How does the starting design sit on its target? The target is the DUF7320 domain-containing protein from Tevenvirinae, a group of tailed bacteriophages; the sequence used may be one domain of it.

Target sequence: MISDKKFKQEEFVGLCKDFAQACANKKPGSQVTLKQDPLVNGVIVTISYNGKQSHVSLTLTRDGSVKMETILGYV

The binder is a nanobody, a single antibody domain that reaches its target mainly through three loops, CDR1, CDR2 and CDR3. Its residues are numbered sequentially along the chain.

Starting design: QVQLVESGGGSVQAGGSLRLSCAASGNISRFFTMGWFRQAPGKEREGVAALLVLSGKTYYADSVKGRFTVSLDNAKNTVYLQMNSLKPEDTALYYCAAAREEPVNLGPLDNRYDYWGQGTQVTVSA

In silico complex, binder last:
């Protein structure tokens, strides 16, 4: 993740919801969900389409930066 | 096992106030949303108030805006519903609910919740 901006918690959660909405808009017919990451201060966005899932992890680090990682799944 | 236990229900005259509590077993940080729902006899269950656990952002049904406040105490794993200016139409069985995830196409009041409390009765007399 490369970002100079620092985020507060509410801004971060809003960014996660905006990201999830953008994913849903980009692929009509997909199901997109958000949940808390059990291990870090973060959100996991899951995009499901035609039985295949993708996962994006968004993490708010202690210094206020956002880290994003994409993990593709198979069905 | 997740357990949600409501308390604080009762009878009150119109214009009065009640505070509902919902104690969760274990750490509520595992939930994405928590909220309050109500069901009057012969009617469908409806969302009343909800919040995002991670940020504390709140959502309210139009019928309760300005009168009800949902809040969270992370240290106590407890969600509250402060109900002010109660009306007879607020009479219902009130449920606490929690969900691990939220579909982006649904808001917190319309989410499908996985865990439900037993309900606590609120009765508002004219």
């Amino acid at each position: 993740m490369i970002s100079d901006k620092k985020f507060k918690q509410e801004e971060f959660v809003g960014l996660c919801k905006d990201f999830a909405q953008a994913c849903a808009n980009k692929k009509p017919g997909s199901q997109v969900t958000l949940k808390q990451d059990p291990l870090v201060n973060g959100v996991i966005v899951t995009i499901s389409y035609n039985g295949k899932q993708s996962h994006v992890s968004l993490t708010l680090t202690r210094d206020g930066s956002v880290k994003m990682e994409t993990i593709l799944g198979y069905v | 096992q997740v357990q949600l236990v409501e308390s604080g229900g009762g009878s009150v005259q119109a214009g009065g106030s009640l505070r509902l509590s919902c104690a969760a077993s274990g750490n509520i940080s595992r939930f994405f949303t928590m909220g309050w729902f109500r069901q009057a006899p012969g009617k469908e269950r409806e969302g009343v108030a909800a919040l995002l656990v991670l940020s504390g952002k709140t959502y309210y049904a139009d019928s309760v805006k300005g009168r009800f406040t949902v809040s969270l105490d992370n240290a106590k794993n407890t969600v509250y519903l402060q109900m002010n200016s109660l009306k007879p139409e607020d009479t219902a069985l009130y449920y606490c609910a929690a969900a691990r995830e939220e579909p982006v196409n649904l808001g917190p009041l319309d989410n499908r919740y996985d865990y439900w409390g037993q309900g606590t009765q609120v009765t508002v007399s004219a």

All three loops touch the target. In CDR1, the backbones of Ser29 and Phe31 hydrogen-bond to the target's Gln36, while the Phe32 ring lies against its Leu34, Lys35 and Val43. In CDR2, Leu54 and Ser55 rest near the target's helix residues Glu10 and Val13, and Tyr59 hydrogen-bonds to Lys17. CDR3 runs beside a target strand: Glu102 and Val104 pair backbone to backbone with Leu34 and Val32, Glu102 also forms a salt bridge with Lys17, and Val104 fits among Ala20, Gln21, Val32 and Leu34.

Structures and outcomes alike are computed: whether each change helps or hurts binding is a prediction that no experiment has confirmed.

## Variant 1: positions 52 and 102

What happens when leucine 52 to methionine, in CDR2, is combined with glutamate 102 to tyrosine, in CDR3? In the starting design, which is the first reference, Leu52 only grazes the target's Val13 and Lys17. Glu102 has the salt bridge with Lys17 and the backbone pairing with Leu34.

Predicted affinity stays about the same, so the reference is kept. Met52 now rests on Lys17, and Tyr102 keeps the backbone pairing but gives up the salt bridge. Nearby, Glu101 loses its hydrogen bond to the target's Thr33. The new methionine contact may offset some of the lost polar ones, though the pair cannot be separated.

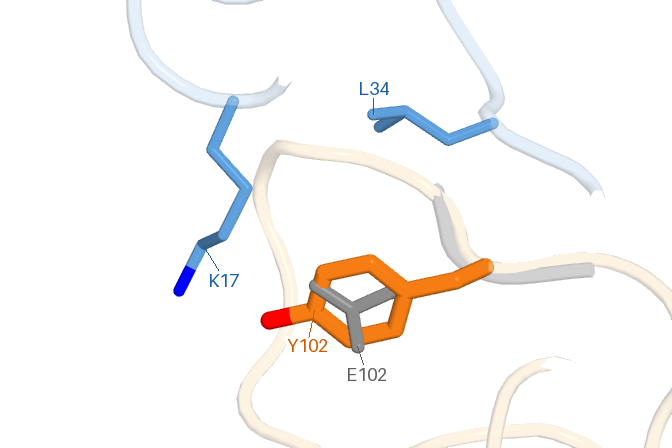
Close-up of glutamate 102 to tyrosine near the target's Lys17 and Leu34, with the old side chain gray, the new one orange and the target blue. These views use one predicted model apiece and draw its polar contacts as dashes; the description keeps to bonds found in a majority of the models.

## Variant 2: position 105

Can a CDR3 residue with no steady contact be given something to do? The mutation is asparagine 105 to arginine, close to the target loop that runs from Lys27 to Ser30.

This mutation is computed to be favorable, by a plain margin, and Arg105 is carried forward in the new reference. Its side chain hydrogen-bonds to the target's backbone at Ala24 and Ser30 and also lies against Ala24. A likely reason is reach: arginine is long, and it carries several hydrogen-bonding groups to offer an exposed backbone.

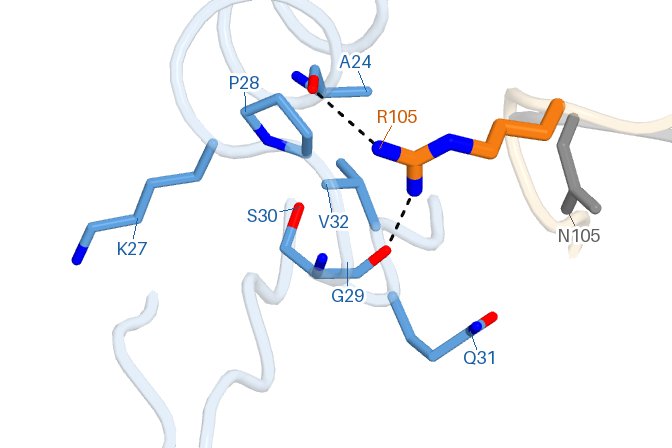
Close-up of asparagine 105 to arginine, with target residues Ala24, Lys27, Pro28, Gly29, Ser30, Gln31 and Val32.

## Variant 3: positions 52 and 110

Does a much larger side chain suit position 52? Here leucine 52 to tryptophan comes with aspartate 110 to glycine in CDR3. Leu52 grazes the target's Val13 and Lys17, while Asp110 has no steady contact.

The pair is expected to reduce affinity, and the reference stays as it was. Trp52 does settle on Lys17, but two other bonds disappear: the one from the Phe31 backbone to Gln36 and the one from Tyr59 to Lys17. Perhaps the bulky ring disturbs its neighbors, although a contribution from glycine 110 cannot be excluded.

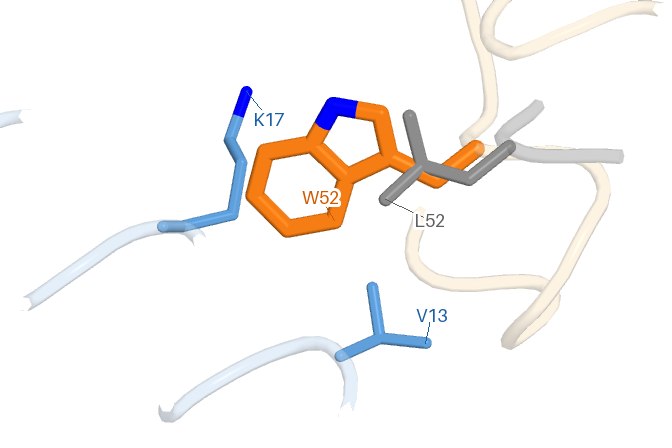
Close-up of leucine 52 to tryptophan, with the target's Val13 and Lys17.

## Variant 4: positions 105 and 108

Could an aromatic residue take over from the arginine? This variant joins arginine 105 to tyrosine with proline 108 to glutamine, both in CDR3. Arg105 holds the target's backbone at Ala24 and Ser30, and Pro108 comes only lightly against Lys17.

Predicted affinity decreases sharply, so Arg105 and Pro108 remain. The model finds no dependable placement for this variant, which leaves no new contacts to interpret. Tyrosine is shorter than arginine and has no positive charge, so it may be unable to replace those bonds, but the share due to glutamine 108 is unknown.

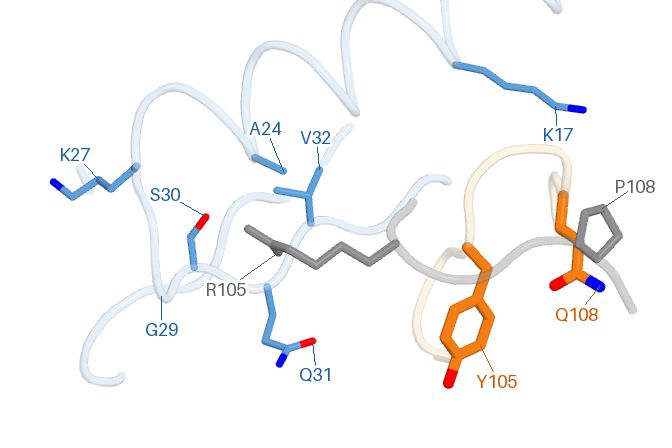
Close-up of arginine 105 to tyrosine and proline 108 to glutamine, with target residues Lys17, Ala24, Lys27, Gly29, Ser30, Gln31 and Val32.

## Variant 5: position 29

What does a long, charged side chain do at the edge of CDR1? The mutation is serine 29 to arginine. Ser29 meets the target through its backbone, which hydrogen-bonds to Gln36.

The predicted effect is neutral, and Ser29 stays in the reference. Arg29 makes the same backbone bond to Gln36, and its side chain adds no listed contact. Since the backbone does the work here, it is unsurprising that the side chain matters little.

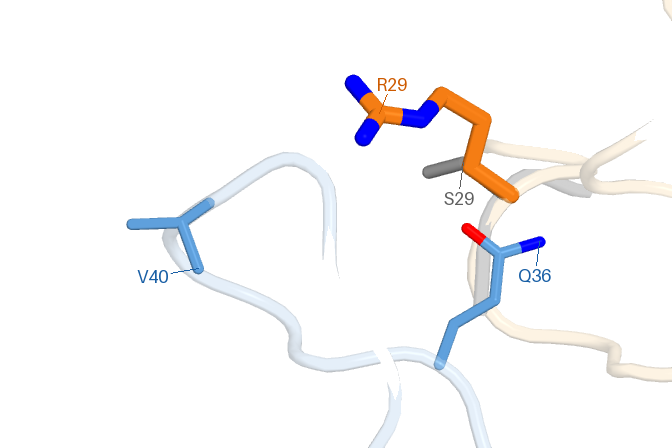
Close-up of serine 29 to arginine, with the target's Gln36 and Val40.

## Variant 6: position 32

Must the ring in CDR1 be a ring? The mutation is phenylalanine 32 to glutamine. Phe32 lies against the target's Leu34, Lys35 and Val43.

The mutation is computed to be strongly unfavorable, and phenylalanine is kept. The modelled complex no longer has a trustworthy arrangement, so the new contacts cannot be read. The likely cause is the loss of a large hydrophobic surface: glutamine is smaller and polar, a poor match for leucine and valine.

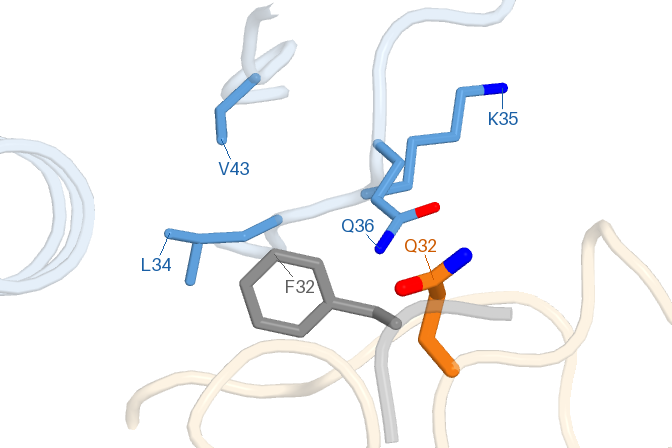
Close-up of phenylalanine 32 to glutamine, with the target's Leu34, Lys35, Gln36 and Val43.

## Variant 7: position 104

How does the center of CDR3 respond to a negative charge? The mutation is valine 104 to aspartate. Val104 sits among Ala20, Gln21, Val32 and Leu34 of the target, and its backbone pairs with that of Val32.

Affinity is expected to fall by a large amount, and Val104 is retained. Again the prediction gives no reliable pose. Aspartate is charged and prefers water, so burying it among mostly nonpolar neighbors probably carries a high cost.

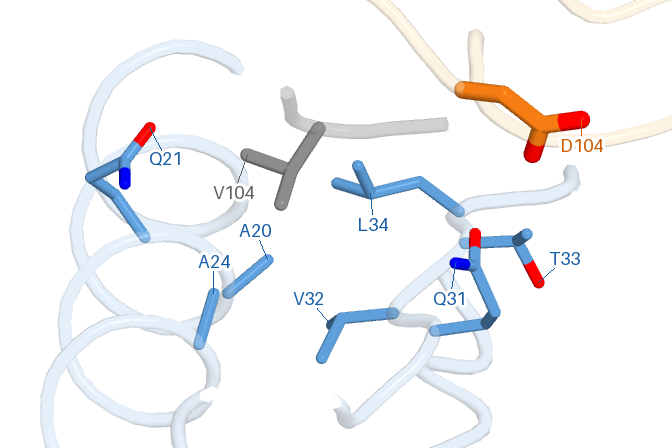
Close-up of valine 104 to aspartate, the variant laid onto the earlier design's pose, with the target's Ala20, Gln21, Ala24, Gln31, Val32, Thr33 and Leu34.

## Variant 8: positions 100 and 104

And if the same spot receives a slightly larger hydrophobic residue? Valine 104 to isoleucine is paired with arginine 100 to tyrosine, also in CDR3. Val104 has the contacts just described, while Arg100 lies at the fringe of Leu34, Lys35 and Gln36.

Together the two mutations are computed to be favorable, a plain gain, and both enter the new reference. Ile104 keeps every contact of valine, including the backbone pairing, and adds Lys17. Tyr100 still touches the target only lightly. Elsewhere, Arg30 comes to rest on Pro38, and Arg105 gains a bond to the backbone of Lys27. Isoleucine's extra bulk plausibly fills the site better, but the two mutations are not tested apart.

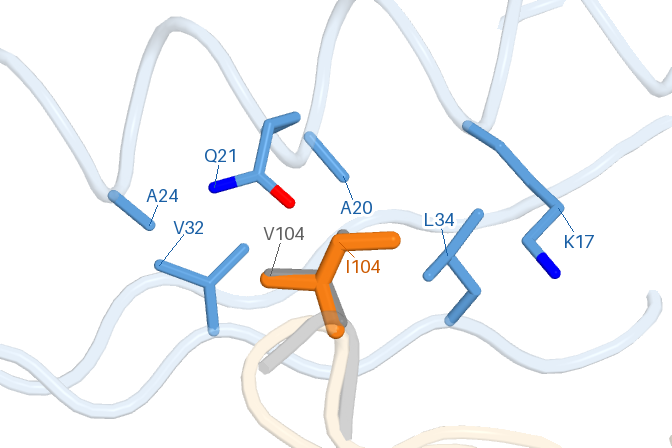
Close-up of valine 104 to isoleucine, with the target's Lys17, Ala20, Gln21, Ala24, Val32 and Leu34.

## Variant 9: position 104

With the improved loop in place, is aspartate tolerated at its center? The mutation is isoleucine 104 to aspartate. Ile104 touches Lys17, Ala20, Gln21, Val32 and Leu34, and pairs with the backbone of Val32.

The predicted effect is strongly negative, so Ile104 remains. No dependable pose emerges here either. Even with the target's Lys17 nearby, a negative charge does not appear to make up for the lost hydrophobic contact.

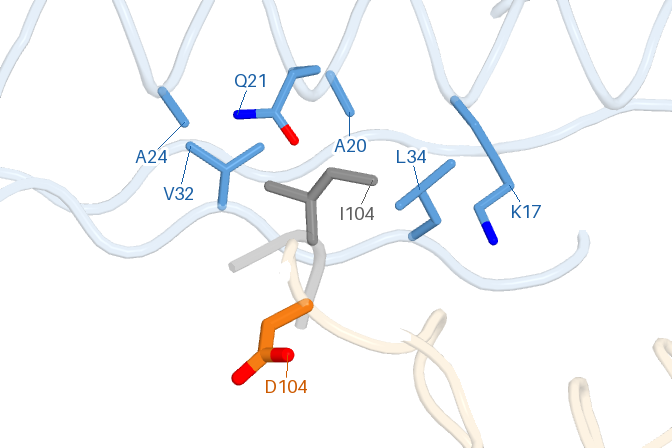
Close-up of isoleucine 104 to aspartate, the variant laid onto the earlier design's pose, with the target's Lys17, Ala20, Gln21, Ala24, Val32 and Leu34.

## Variant 10: positions 52 and 102

How much rests on the salt bridge to Lys17? Leucine 52 to glycine removes a side chain that just brushes Val13 and Lys17. Glutamate 102 to phenylalanine replaces the acid that bridges to Lys17 and pairs by backbone with Leu34.

There is no real change in predicted affinity, and neither mutation is adopted. Gly52 has no steady contact. Phe102 lies against Lys17 and keeps the backbone pairing, and Phe32 now reaches Lys17 too. Leu54 exchanges its backbone bond to Gln9 for side-chain packing on the same residue. Contact between the ring and the lysine may stand in for the lost charge pair.

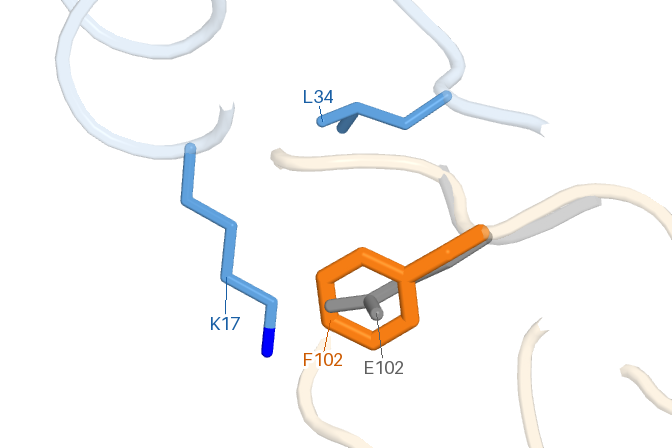
Close-up of glutamate 102 to phenylalanine, with the target's Lys17 and Leu34.

## Variant 11: position 52

Would a second acid near Lys17 help? The mutation is leucine 52 to aspartate, at the CDR2 position that only skims Val13 and Lys17.

Predicted affinity holds level, and Leu52 stays. Asp52 does form a salt bridge with Lys17, and Phe32 also moves against that lysine. One possible reason for the lack of gain is that Lys17 is already served by Glu102 and Tyr59, so another partner adds little.

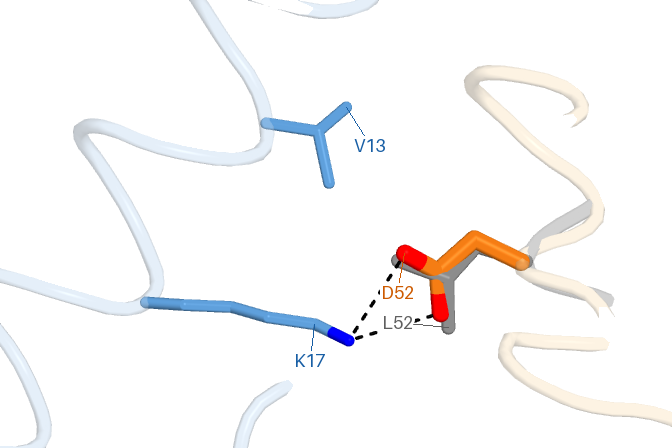
Close-up of leucine 52 to aspartate, with the target's Val13 and Lys17.

## Variant 12: positions 52 and 59

Can two larger aromatic residues improve CDR2? Leucine 52 to phenylalanine is combined with tyrosine 59 to tryptophan. Leu52 touches Val13 and Lys17 faintly, and Tyr59 hydrogen-bonds to Lys17.

The combination is expected to reduce affinity greatly, and the reference is unchanged. Phe52 does pack against Val13 and Lys17, but Trp59 has no steady contact. Contacts from Arg30 to Pro38, from the Phe31 backbone to Gln36 and from Ser55 to Glu10 are lost as well. The added bulk may push the loops out of place, and which mutation is responsible remains open.

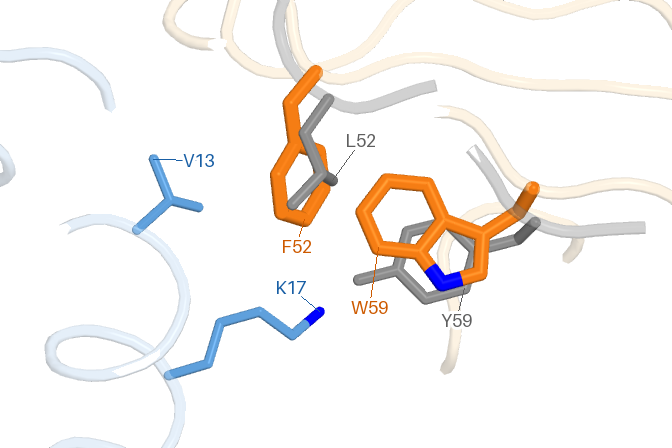
Close-up of leucine 52 to phenylalanine and tyrosine 59 to tryptophan, with the target's Val13 and Lys17.

## Variant 13: position 103

What if the acid goes next to the center of CDR3 instead? The mutation is proline 103 to aspartate. Pro103 has only light contact with the target's Val32 and Thr33.

Predicted affinity increases, again by a plain step, and Asp103 joins the reference. It forms a hydrogen bond with Gln31. The probable reason is that a polar side chain can satisfy the polar glutamine, which proline cannot do.

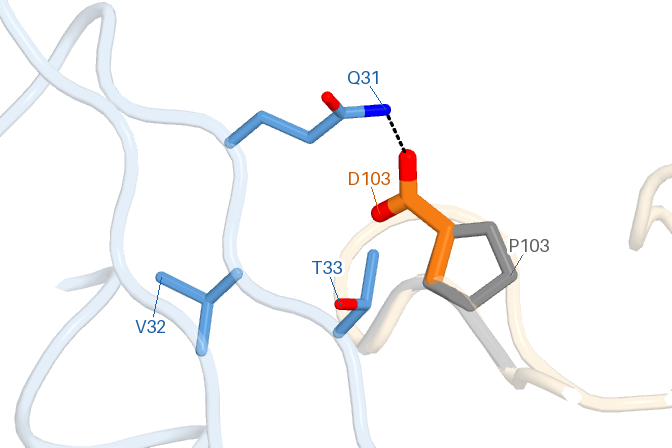
Close-up of proline 103 to aspartate, with the target's Gln31, Val32 and Thr33.

## Variant 14: position 59

Is the hydroxyl of Tyr59 needed? Tyrosine 59 to phenylalanine removes just that group, and with it the means to hydrogen-bond to Lys17.

The mutation is computed to be neutral, so tyrosine is kept. Phe59 merely brushes Lys17. The lysine still has Glu102 as a partner, which may be why losing one bond costs so little.

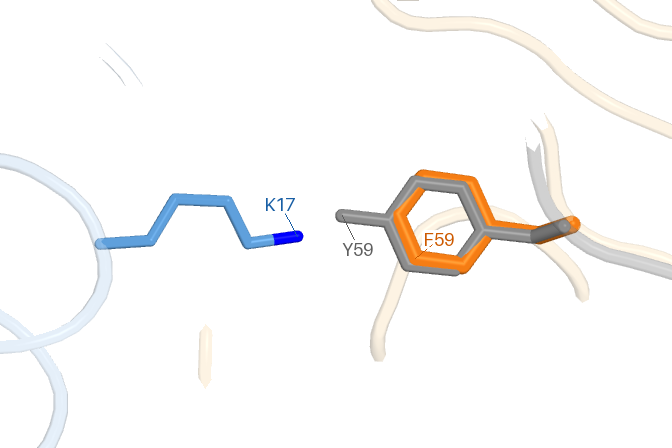
Close-up of tyrosine 59 to phenylalanine, with the target's Lys17.

## Variant 15: position 30

Does CDR1 gain from a hydrophobic residue near Pro38? The mutation is arginine 30 to isoleucine. Arg30 lies loosely by the target's Gln36 and Pro38.

Predicted affinity barely moves, and Arg30 stays. Ile30 has no steady contact. Because the arginine was only loosely engaged, there was probably little to lose.

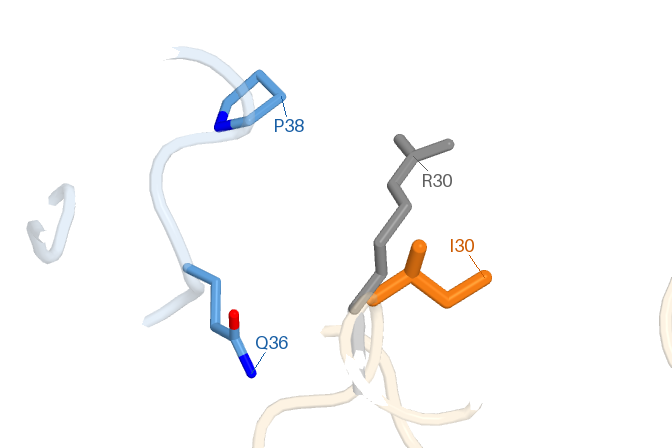
Close-up of arginine 30 to isoleucine, with the target's Gln36 and Pro38.

## Variant 16: position 30

Might a longer hydrophobic chain do more at the same place? The mutation is arginine 30 to methionine, starting from the same loose contact with Gln36 and Pro38.

Once more the outcome is level with the reference, which is retained. Met30 does pack against Pro38, yet the prediction gives no credit for it. The contact is probably too small and too peripheral to count.

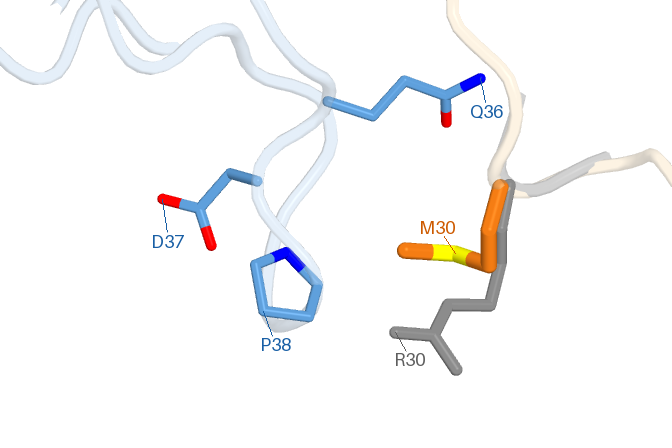
Close-up of arginine 30 to methionine, with the target's Gln36, Asp37 and Pro38.

## Variant 17: positions 29 and 100

What do an acid in CDR1 and a larger ring in CDR3 do together? Serine 29 to aspartate alters a residue whose backbone bonds to Gln36. Tyrosine 100 to tryptophan alters one that lies lightly near Leu34, Lys35 and Gln36.

The predicted effect is close to nil, and neither mutation is carried forward. Asp29 keeps the backbone bond, and Trp100 stays as loosely placed as tyrosine was. With the contacts unchanged, a neutral result is reasonable.

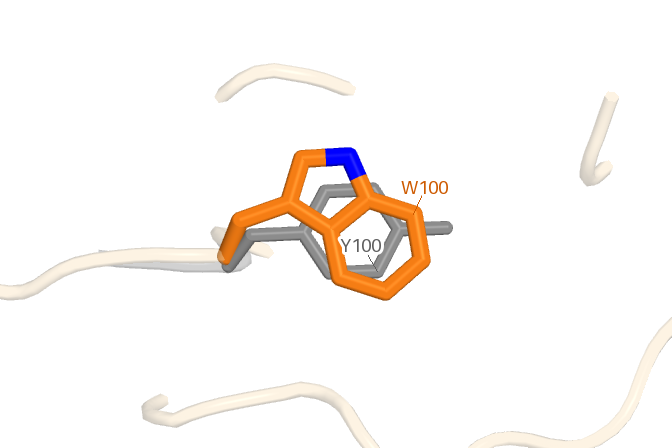
Close-up of tyrosine 100 to tryptophan, with no target residue close enough to be drawn.

## Variant 18: position 100

Does the hydroxyl of Tyr100 matter? The mutation is tyrosine 100 to phenylalanine, at the same lightly engaged position.

Affinity is predicted to be about equal, and tyrosine remains. Phe100 still touches Leu34 and Lys35 lightly, without Gln36. The hydroxyl had no listed bond to the target, so little was at stake.

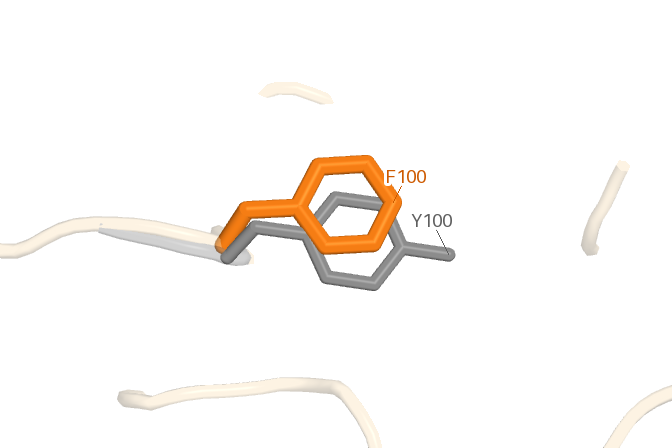
Close-up of tyrosine 100 to phenylalanine, with no target residue close enough to be drawn.

## Variant 19: position 101

Does Glu101 need its charge? The mutation is glutamate 101 to isoleucine, in CDR3. In the current reference, Glu101 packs against the target's Thr33 and Lys35.

The mutation is computed to make no clear difference, and glutamate is kept. Ile101 packs on the same two residues. Either side chain seems able to cover this patch, with charge adding little.

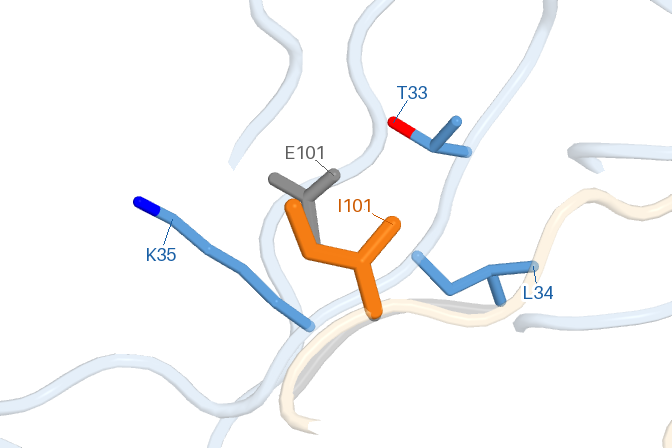
Close-up of glutamate 101 to isoleucine, with the target's Thr33, Leu34 and Lys35.

## What the target wants from a binder

Which design comes out best? It is the reference left after variant 13, with four mutations from the start: arginine 100 to tyrosine, proline 103 to aspartate, valine 104 to isoleucine and asparagine 105 to arginine. Its predicted affinity is far better than that of the starting design.

Final design: QVQLVESGGGSVQAGGSLRLSCAASGNISRFFTMGWFRQAPGKEREGVAALLVLSGKTYYADSVKGRFTVSLDNAKNTVYLQMNSLKPEDTALYYCAAAYEEDIRLGPLDNRYDYWGQGTQVTVSA

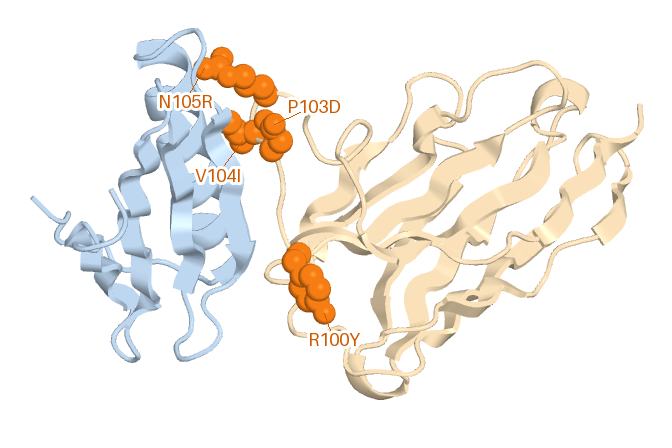
The whole final complex, with the target pale blue, the binder pale orange and the side chains that differ from the start shown as orange spheres.

Which positions carry the interface? The predictions favor a hydrophobic residue at position 104, set among Lys17, Ala20, Gln21, Val32 and Leu34. Valine serves, and isoleucine came with a gain, though alongside tyrosine 100. Aspartate is computed to be very damaging there in both backgrounds. Position 32 appears to need a large hydrophobic side chain such as phenylalanine against Leu34, Lys35 and Val43; polar glutamine is the one to avoid.

Where do polar groups pay? They are favored beside the center of CDR3: aspartate 103 for Gln31, and a long arginine 105 for the exposed backbone around Ala24, Lys27 and Ser30. Tyrosine at 105 is a poor prospect, with the caution that it was tried only together with glutamine 108.

What can vary? Positions 29, 30 and 101 accept quite different side chains with little predicted effect, and position 100 accepts any of three aromatic ones. At position 102, two aromatic residues replaced glutamate without a predicted loss, each time with a change at 52, while the backbone pairing to Leu34 persisted. Lys17 seems to gain little from extra partners: an added acid at 52 did not help, and removing the hydroxyl at 59 did not hurt.

What else should be avoided? Large aromatic residues at position 52 look risky, since tryptophan and phenylalanine there both appeared in losing pairs, but their partners may share the blame. The broader lesson is that a new contact is not automatically a gain: the predictions favor those that suit their surroundings and leave neighboring contacts intact.